User: How does this minibinder sit on its target, a nucleotidyltransferase from Synechococcaceae?

Target: MTASQPPTLQQLSQLAPKLQALIAAHGGRDLRVFGSVLHGTAANQSDVDLLVDFPGSPSFEQYMDLKLALEDLLNARVDLVTRRGLRPELRQRIEQEALPLA

Starting design: SEERREERREERREERRERRRELYRLNFEEGAIDYDDGFGFAGEKPKPKSVEQAKAVLKLAKDVDLTKSERAFVKGLKDFVKQNQ

A model of the two together, with the target as the first chain:
């Protein structure tokens, strides 16, 4: 088992052009980061919490392809959440907190 | 050699990708778990169609390096199985 460190917020910002191209290729837009990476509290084995919007209803394959591609690009586990998948009690907080990446 | 090491690393990455894809496919597309219109494990309560389907997901999940949200979802599946046996 290999402990992995997620990318920092600065590293994510430096990857913005690649992130934009990746989400666009998979039909997504408005990629944002939230959670521990945003707040600088990520530890070893922390996941990268990402929020994405799909203009329509994405297929499972569309969603999963993007999720796995993001994990490959970031060399980290990704919790990819669609805007429509946010629970109502979390939606306002996470949408206000989440920082746009691409 | 360096090339052989890189090939083995690539194979392990592909294996992990396939296991994660299979976990999600079993949850979402094969009718094992019924979800709302969104995607992701952001605290959604699992709604398996049967105990057997829930157990299949749990068995596969033991071999997957889970995110925090995925672990919470798996805990929900364990609760479902206990309540329905």
């Amino acid at each position: 088992m290999t402990a992995s460190q997620p990318p920092t917020l600065q590293q994510l910002s430096q990857l913005a052009p690649k992130l934009q191209a990746l989400i666009a290729a998979h039909g997504g837009r408005d990629l944002r980061v939230f959670g521990s990476v945003l707040h600088g509290t990520a530890a070893n084995q922390s996941d990268v919490d990402l929020l994405v919007d799909f203009p329509g209803s994405p297929s499972f394959e569309q969603y999963m392809d993007l999720k796995l591609a993001l994990e490959d690009l970031l060399n980290a586990r990704v919790d990819l959440v669609t805007r429509r998948g946010l629970r109502p009690e979390l939606r306002q907080r996470i949408e206000q907190e989440a920082l746009p990446l691409a | 050699s360096e090339e052989r090491r890189e090939e083995r690393r690539e194979e392990r990455r592909e294996e992990r990708r396939e296991r994660r894809r299979e976990l999600y496919r079993l949850n979402f597309e094969e009718g094992a778990i019924d979800y709302d219109d969104g995607f992701g494990f952001a605290g959604e309560k699992p709604k398996p169609k049967s105990v057997e389907q829930a157990k299949a997901v749990l068995k596969l999940a033991k071999d997957v390096d889970l995110t925090k949200s995925e672990r919470a979802f798996v805990k929900g599946l364990k609760d479902f199985v206990k309540q329905n046996q």

Expert: The 85-residue design finds no reliable placement on the target, so its contacts are unknown. All structures and outcomes here are computed predictions, and none has been confirmed by experiment.

User: Round 1 swaps the binder's F28 for tyrosine. What does F28Y do?

Expert: F28 lies in helix 1, with no known partner. Predicted binding is about the same with the added hydroxyl, and the placement stays uncertain. The starting design remains the current lead.

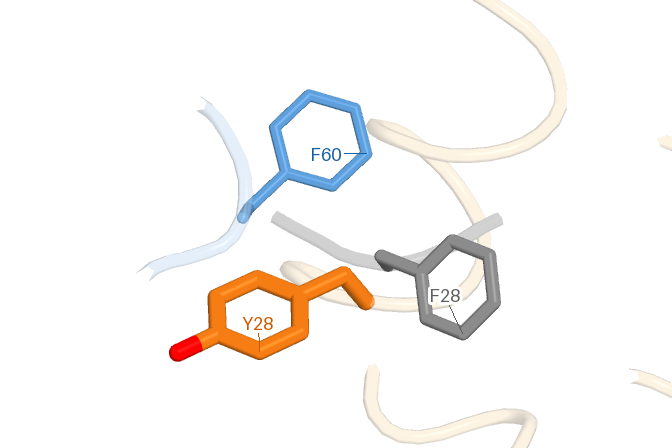
F28Y is shown with target F60, with the old side chain gray, the new one orange and target residues blue. Dashes in these pictures mark polar contacts in a single prediction; the description keeps to bonds found in a majority of the models.

User: What about R25M with T67K in round 2?

Expert: R25 is in the binder's helix 1 and T67 in the loop before helix 3, neither with assignable contacts. The pair weakens predicted binding and is dropped. With no settled interface, neither swap can be singled out.

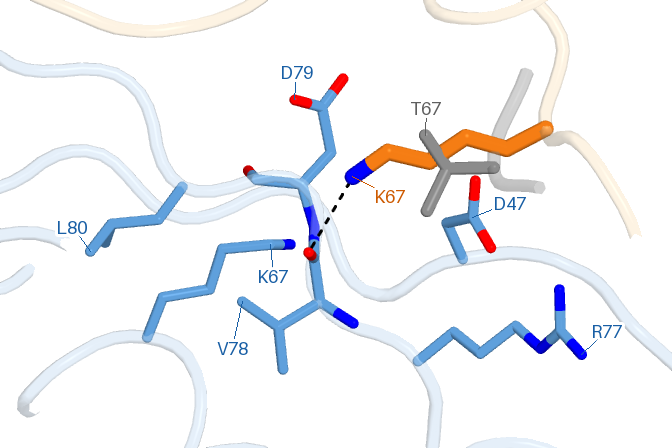
T67K is shown with target D47, K67 and R77 through L80.

User: Round 3 combines F28L and S69T.

Expert: These sit in helices 1 and 3, their partners undetermined. Predicted binding hardly moves, and the binder still has no dependable position, so neither is kept.

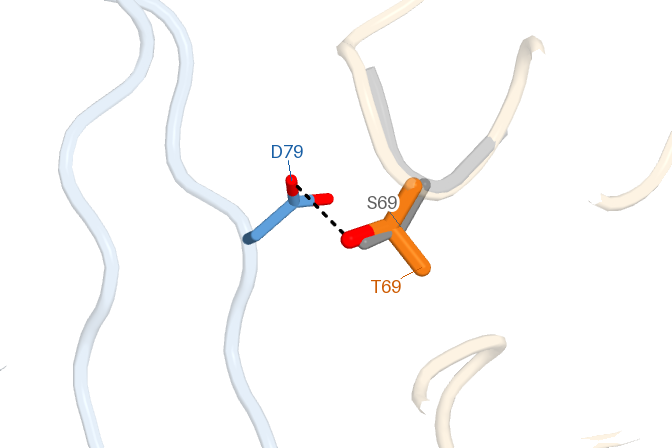
S69T is shown with target D79.

User: And T67D in round 4?

Expert: This puts a negative charge on the loop where T67's contacts are still unknown. Predicted binding is weaker, and the swap is discarded. The structure is too uncertain to say why.

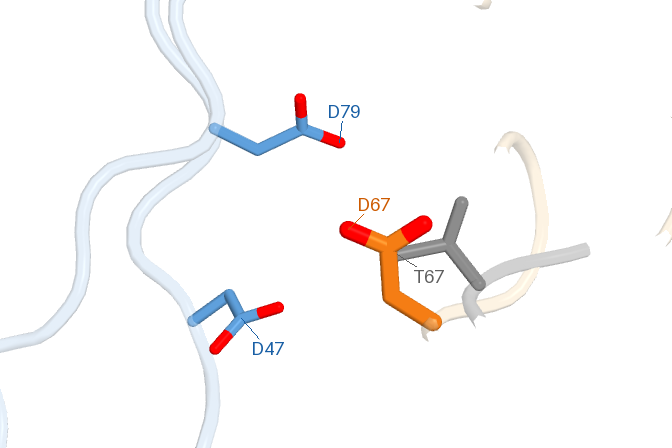
T67D is shown with target D47 and D79, the old binder overlaid on the new pose.

User: How does E70F fare in round 5?

Expert: E70, an acidic residue in helix 3, has no established partner. An aromatic ring there gives weaker predicted binding, with no trustworthy contacts to explain it. The starting design is still the current lead.

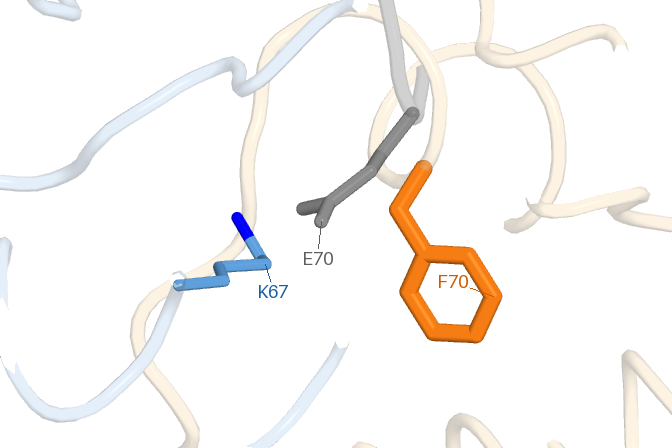
E70F is shown with target K67.

User: Round 6 makes F41L and A42L together.

Expert: These neighbors lie in a loop after helix 1, with no contacts that can be assigned beforehand. Predicted binding becomes far stronger, and both swaps enter the current lead. The binder now takes a definite position, with L42 against target F34 and L90, while L41 has no consistent partner. Leucine plausibly covers a hydrophobic patch that alanine is too short to fill, though this round cannot divide the credit.

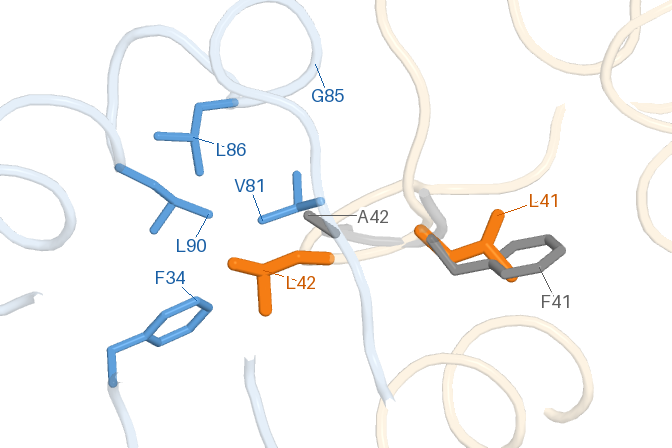
F41L and A42L are shown with target F34, V81, G85, L86 and L90.

User: What happens with Y24F in round 7?

Expert: Y24, in helix 1, nestles among target F60, Y63, M64 and K67. Removing its hydroxyl makes predicted binding much weaker, so tyrosine stays. F24 retains only target F60 and M64. The hydroxyl may suit the more polar edge of this patch and help position the ring.

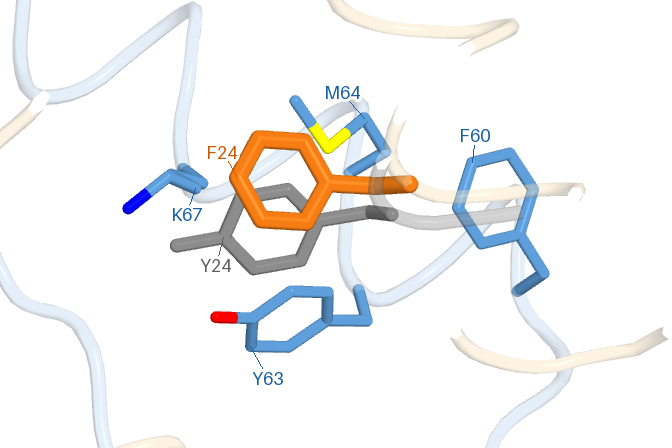
Y24F is shown with target F60, Y63, M64 and K67.

User: Round 8 is D37H.

Expert: The binder's loop residue D37 hydrogen-bonds to target S57 and lies against target R84, forming a salt bridge. Predicted binding is far weaker with histidine, which is not kept. H37 rests on target G85 instead. Although binder D36 now meets R84, binder F39 loses target P58, S59 and F60. Losing the negative charge probably unsettles the surrounding loop.

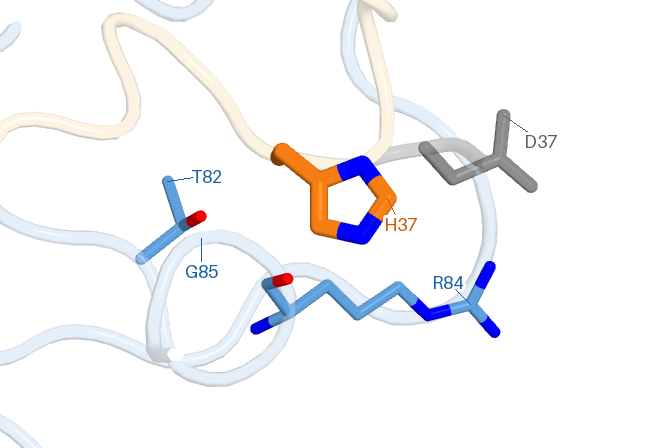
D37H is shown with target T82, R84 and G85, the old binder overlaid on the new pose.

User: What does N27I do in round 9?

Expert: N27 sits in helix 1 without any lasting target contact. The swap makes predicted binding far stronger and joins the current lead. I27 has no lasting contact either, though binder R20 now leans on target K67. The contacts leave the gain largely unexplained. Isoleucine may stabilize the binder's own fold, since it suits a helix better than asparagine does.

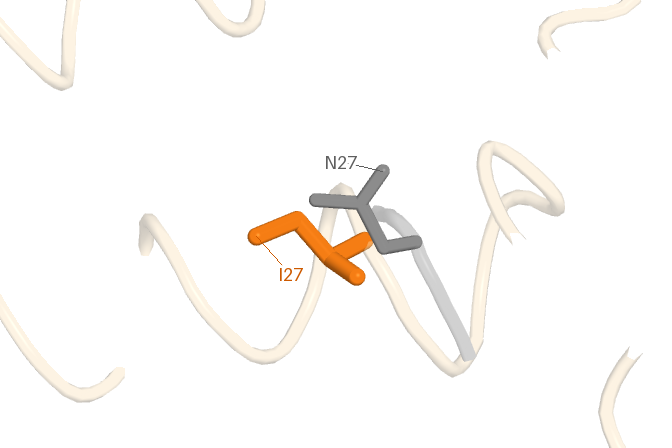
N27I is shown with no target residue near enough to draw.

User: And T67Y in round 10?

Expert: In the current lead, T67 tucks against target D47, R77 and D79, hydrogen-bonding to D79. Much weaker predicted binding follows, so threonine stays. Y67 still touches D47 and R77 but loses D79, and binder S69 loses its backbone hydrogen bond to that residue too. Binder D65 and R20 also give up their packing against target R77 and K67, respectively. The ring seems too bulky for this polar site.

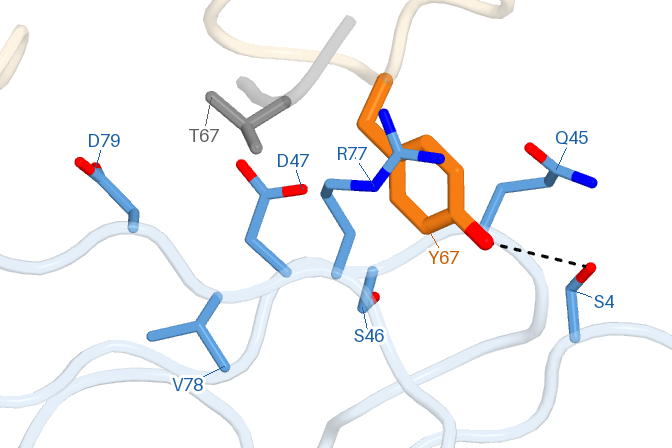
T67Y is shown with target residues including Q45, D47, R77 and D79.

User: Round 11 tries Q83E.

Expert: Q83, in helix 3, has no regular partner on the target. Predicted binding is essentially unchanged, and the current lead stands. E83 finds no partner either, which probably explains why its charge matters little.

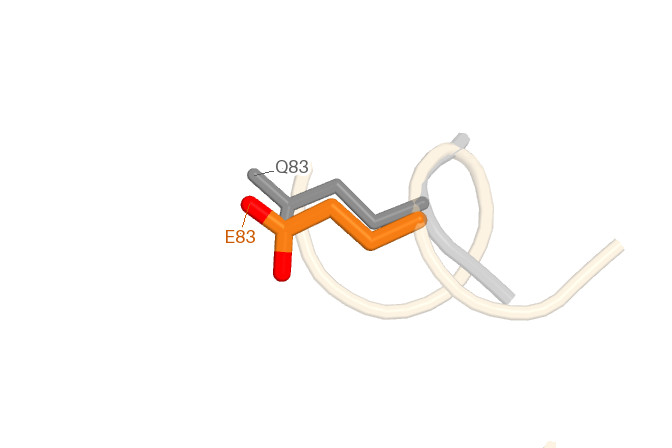
Q83E is shown with no target residue within drawing range.

User: What if Q83E comes with D37E, as in round 12?

Expert: Q83 is off the interface, while D37 has its hydrogen bond to target S57 and salt bridge to target R84. The pair leaves predicted binding about level and is not adopted. E83 stays unengaged, and E37 only grazes R84, suggesting that aspartate's exact contacts are dispensable.

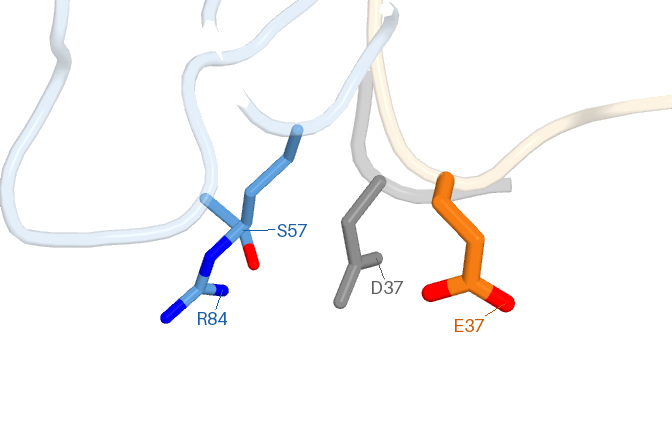
D37E is shown with target S57 and R84.

User: And D37E alone in round 13?

Expert: The same links to target S57 and R84 are at stake. Again predicted binding holds steady, and D37 stays. This time E37 makes a backbone-to-backbone hydrogen bond with target G85 instead. The loop appears able to accommodate a longer acid.

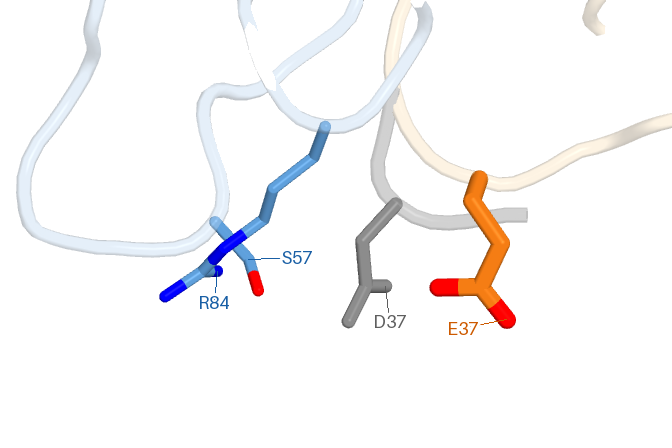
The single swap D37E is shown with target S57 and R84.

User: Round 14 pairs D37E with K68R.

Expert: D37 engages target S57 and R84, and binder K68, in helix 3, has a backbone hydrogen bond to target D47. There is little change in predicted binding, so neither swap carries forward. E37 forms a salt bridge with R84, and R68 keeps the backbone bond, which need not depend on the side chain. Binder R20 stops packing against target K67 at no evident cost, so that contact is unlikely to explain round 9 alone.

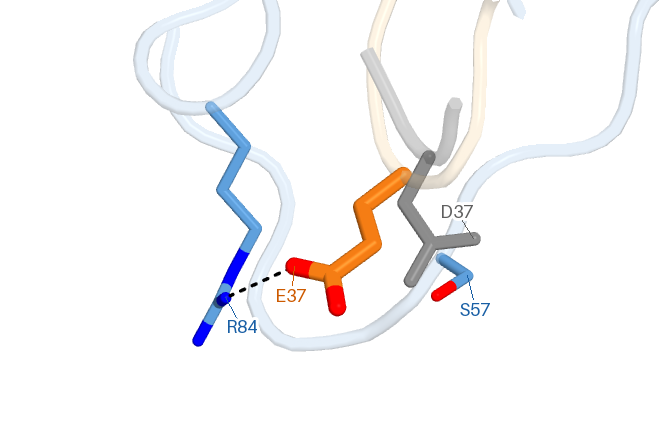
D37E, made alongside K68R, is shown with target S57 and R84.

User: What about L42G in round 15?

Expert: The loop's L42 lies against target F34, L90 and I94. Glycine leaves predicted binding far weaker, and leucine is retained. G42 merely brushes target V81 and L90, and binder D37 loses its salt bridge to target R84. Removing the side chain likely uncovers the hydrophobic patch and loosens the loop.

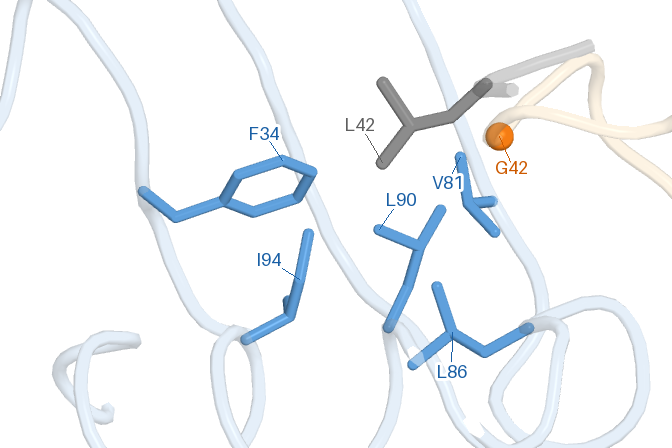
L42G is shown with target F34, V81, L86, L90 and I94.

User: Round 16 brings R20Y and T67F.

Expert: R20, in helix 1, touches target K67 and L68 and forms a salt bridge with target E71. Binder T67 contacts target D47, R77 and D79. Together the swaps greatly weaken predicted binding, and both are dropped.

Y20 meets target M64, K67, L68 and R77, with hydrogen bonds to K67 and E71. F67 touches target Q45, D47 and R77 but misses D79, and binder D65 loses its salt bridge to R77. The resemblance to T67Y points toward the ring at position 67, but R20Y's own effect is unknown.

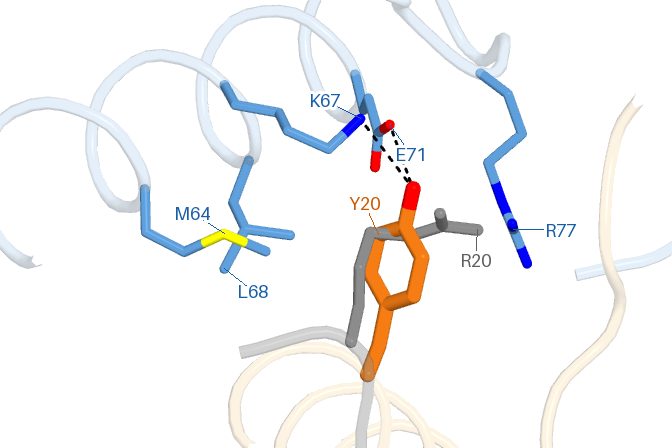
R20Y is shown with target M64, K67, L68, E71 and R77.

User: How does L42K do in round 17?

Expert: L42 covers target F34, L90 and I94. Predicted binding comes out much the same with lysine, leaving the current lead in place. K42 still reaches F34 and I94. Its long hydrocarbon stem can presumably stand in for leucine, offering a packing surface that glycine lacks.

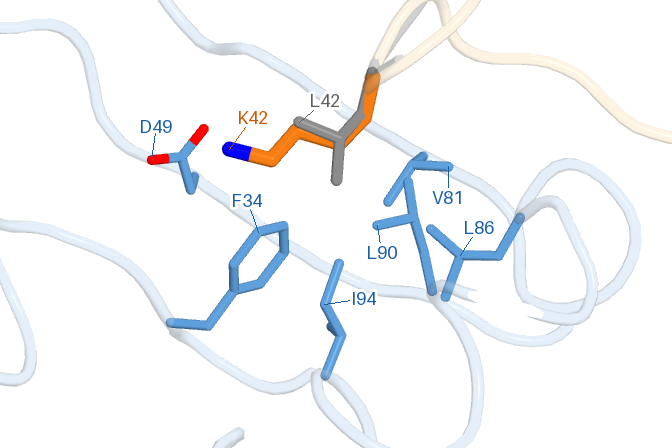
L42K is shown with target F34, D49, V81, L86, L90 and I94.

User: Round 18 applies T67D to the current lead.

Expert: T67 sits against target D47 and R77 and hydrogen-bonds to target D79. With aspartate, predicted binding is far weaker, and the swap is rejected. D67 gains a salt bridge to target K67 but lies near the target's acidic D47, E71 and D79. Its hydrogen bond to D79 is gone, as is the backbone one from binder S69. Charge repulsion is the likely cause, and may also lie behind round 4.

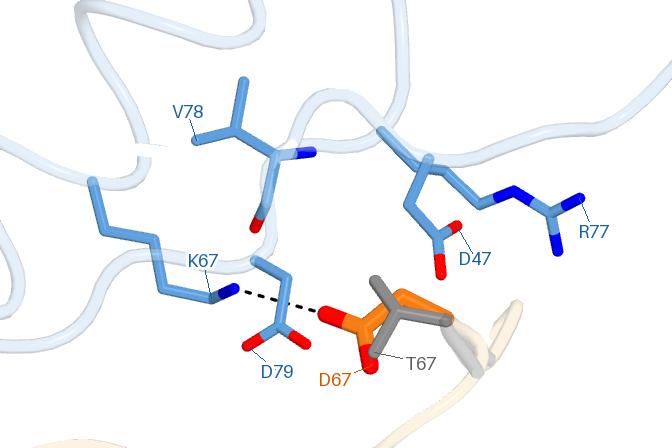
T67D is shown with target D47, K67, R77, V78 and D79.

User: Which design is best overall?

Expert: The design from round 9, carrying N27I, F41L and A42L, has far stronger predicted binding than the start and a confidently modelled interface.

Final design: SEERREERREERREERRERRRELYRLIFEEGAIDYDDGFGLLGEKPKPKSVEQAKAVLKLAKDVDLTKSERAFVKGLKDFVKQNQ

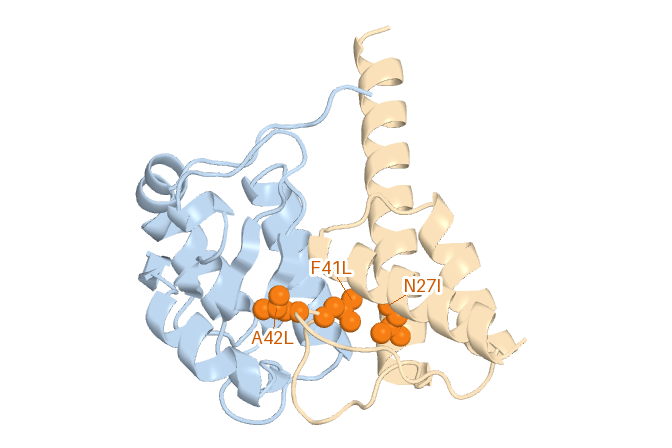
The final complex is shown with the target pale blue, the binder pale orange and the side chains changed by N27I, F41L and A42L as orange spheres.

User: What does this target want from a binder?

Expert: The predictions favor contact in three regions. In helix 1, they favor tyrosine over phenylalanine at position 24, against target F60, Y63, M64 and K67. Around it, binder R17, R20, R21 and R25 form salt bridges to the target's acidic E61, D65, E71 and D72, though no round isolates those arginines. Nearby, isoleucine is preferred to asparagine at 27, perhaps for structural support.

In the following loop, they favor a side chain with enough hydrocarbon at 42, leucine or lysine, to cover the patch around target F34 and I94. Position 37, near target R84, accepts either acid. Binder F39 against target F60, Y63 and T82, and binder E44 paired with target R87, add contacts that no swap tests.

Around the start of helix 3, they favor small, neutral threonine at 67, which joins binder S69 in hydrogen-bonding to target D79.

The changes to avoid, by these predictions, are an aromatic ring or aspartate at 67, glycine at 42, histidine at 37 and removal of the hydroxyl at 24.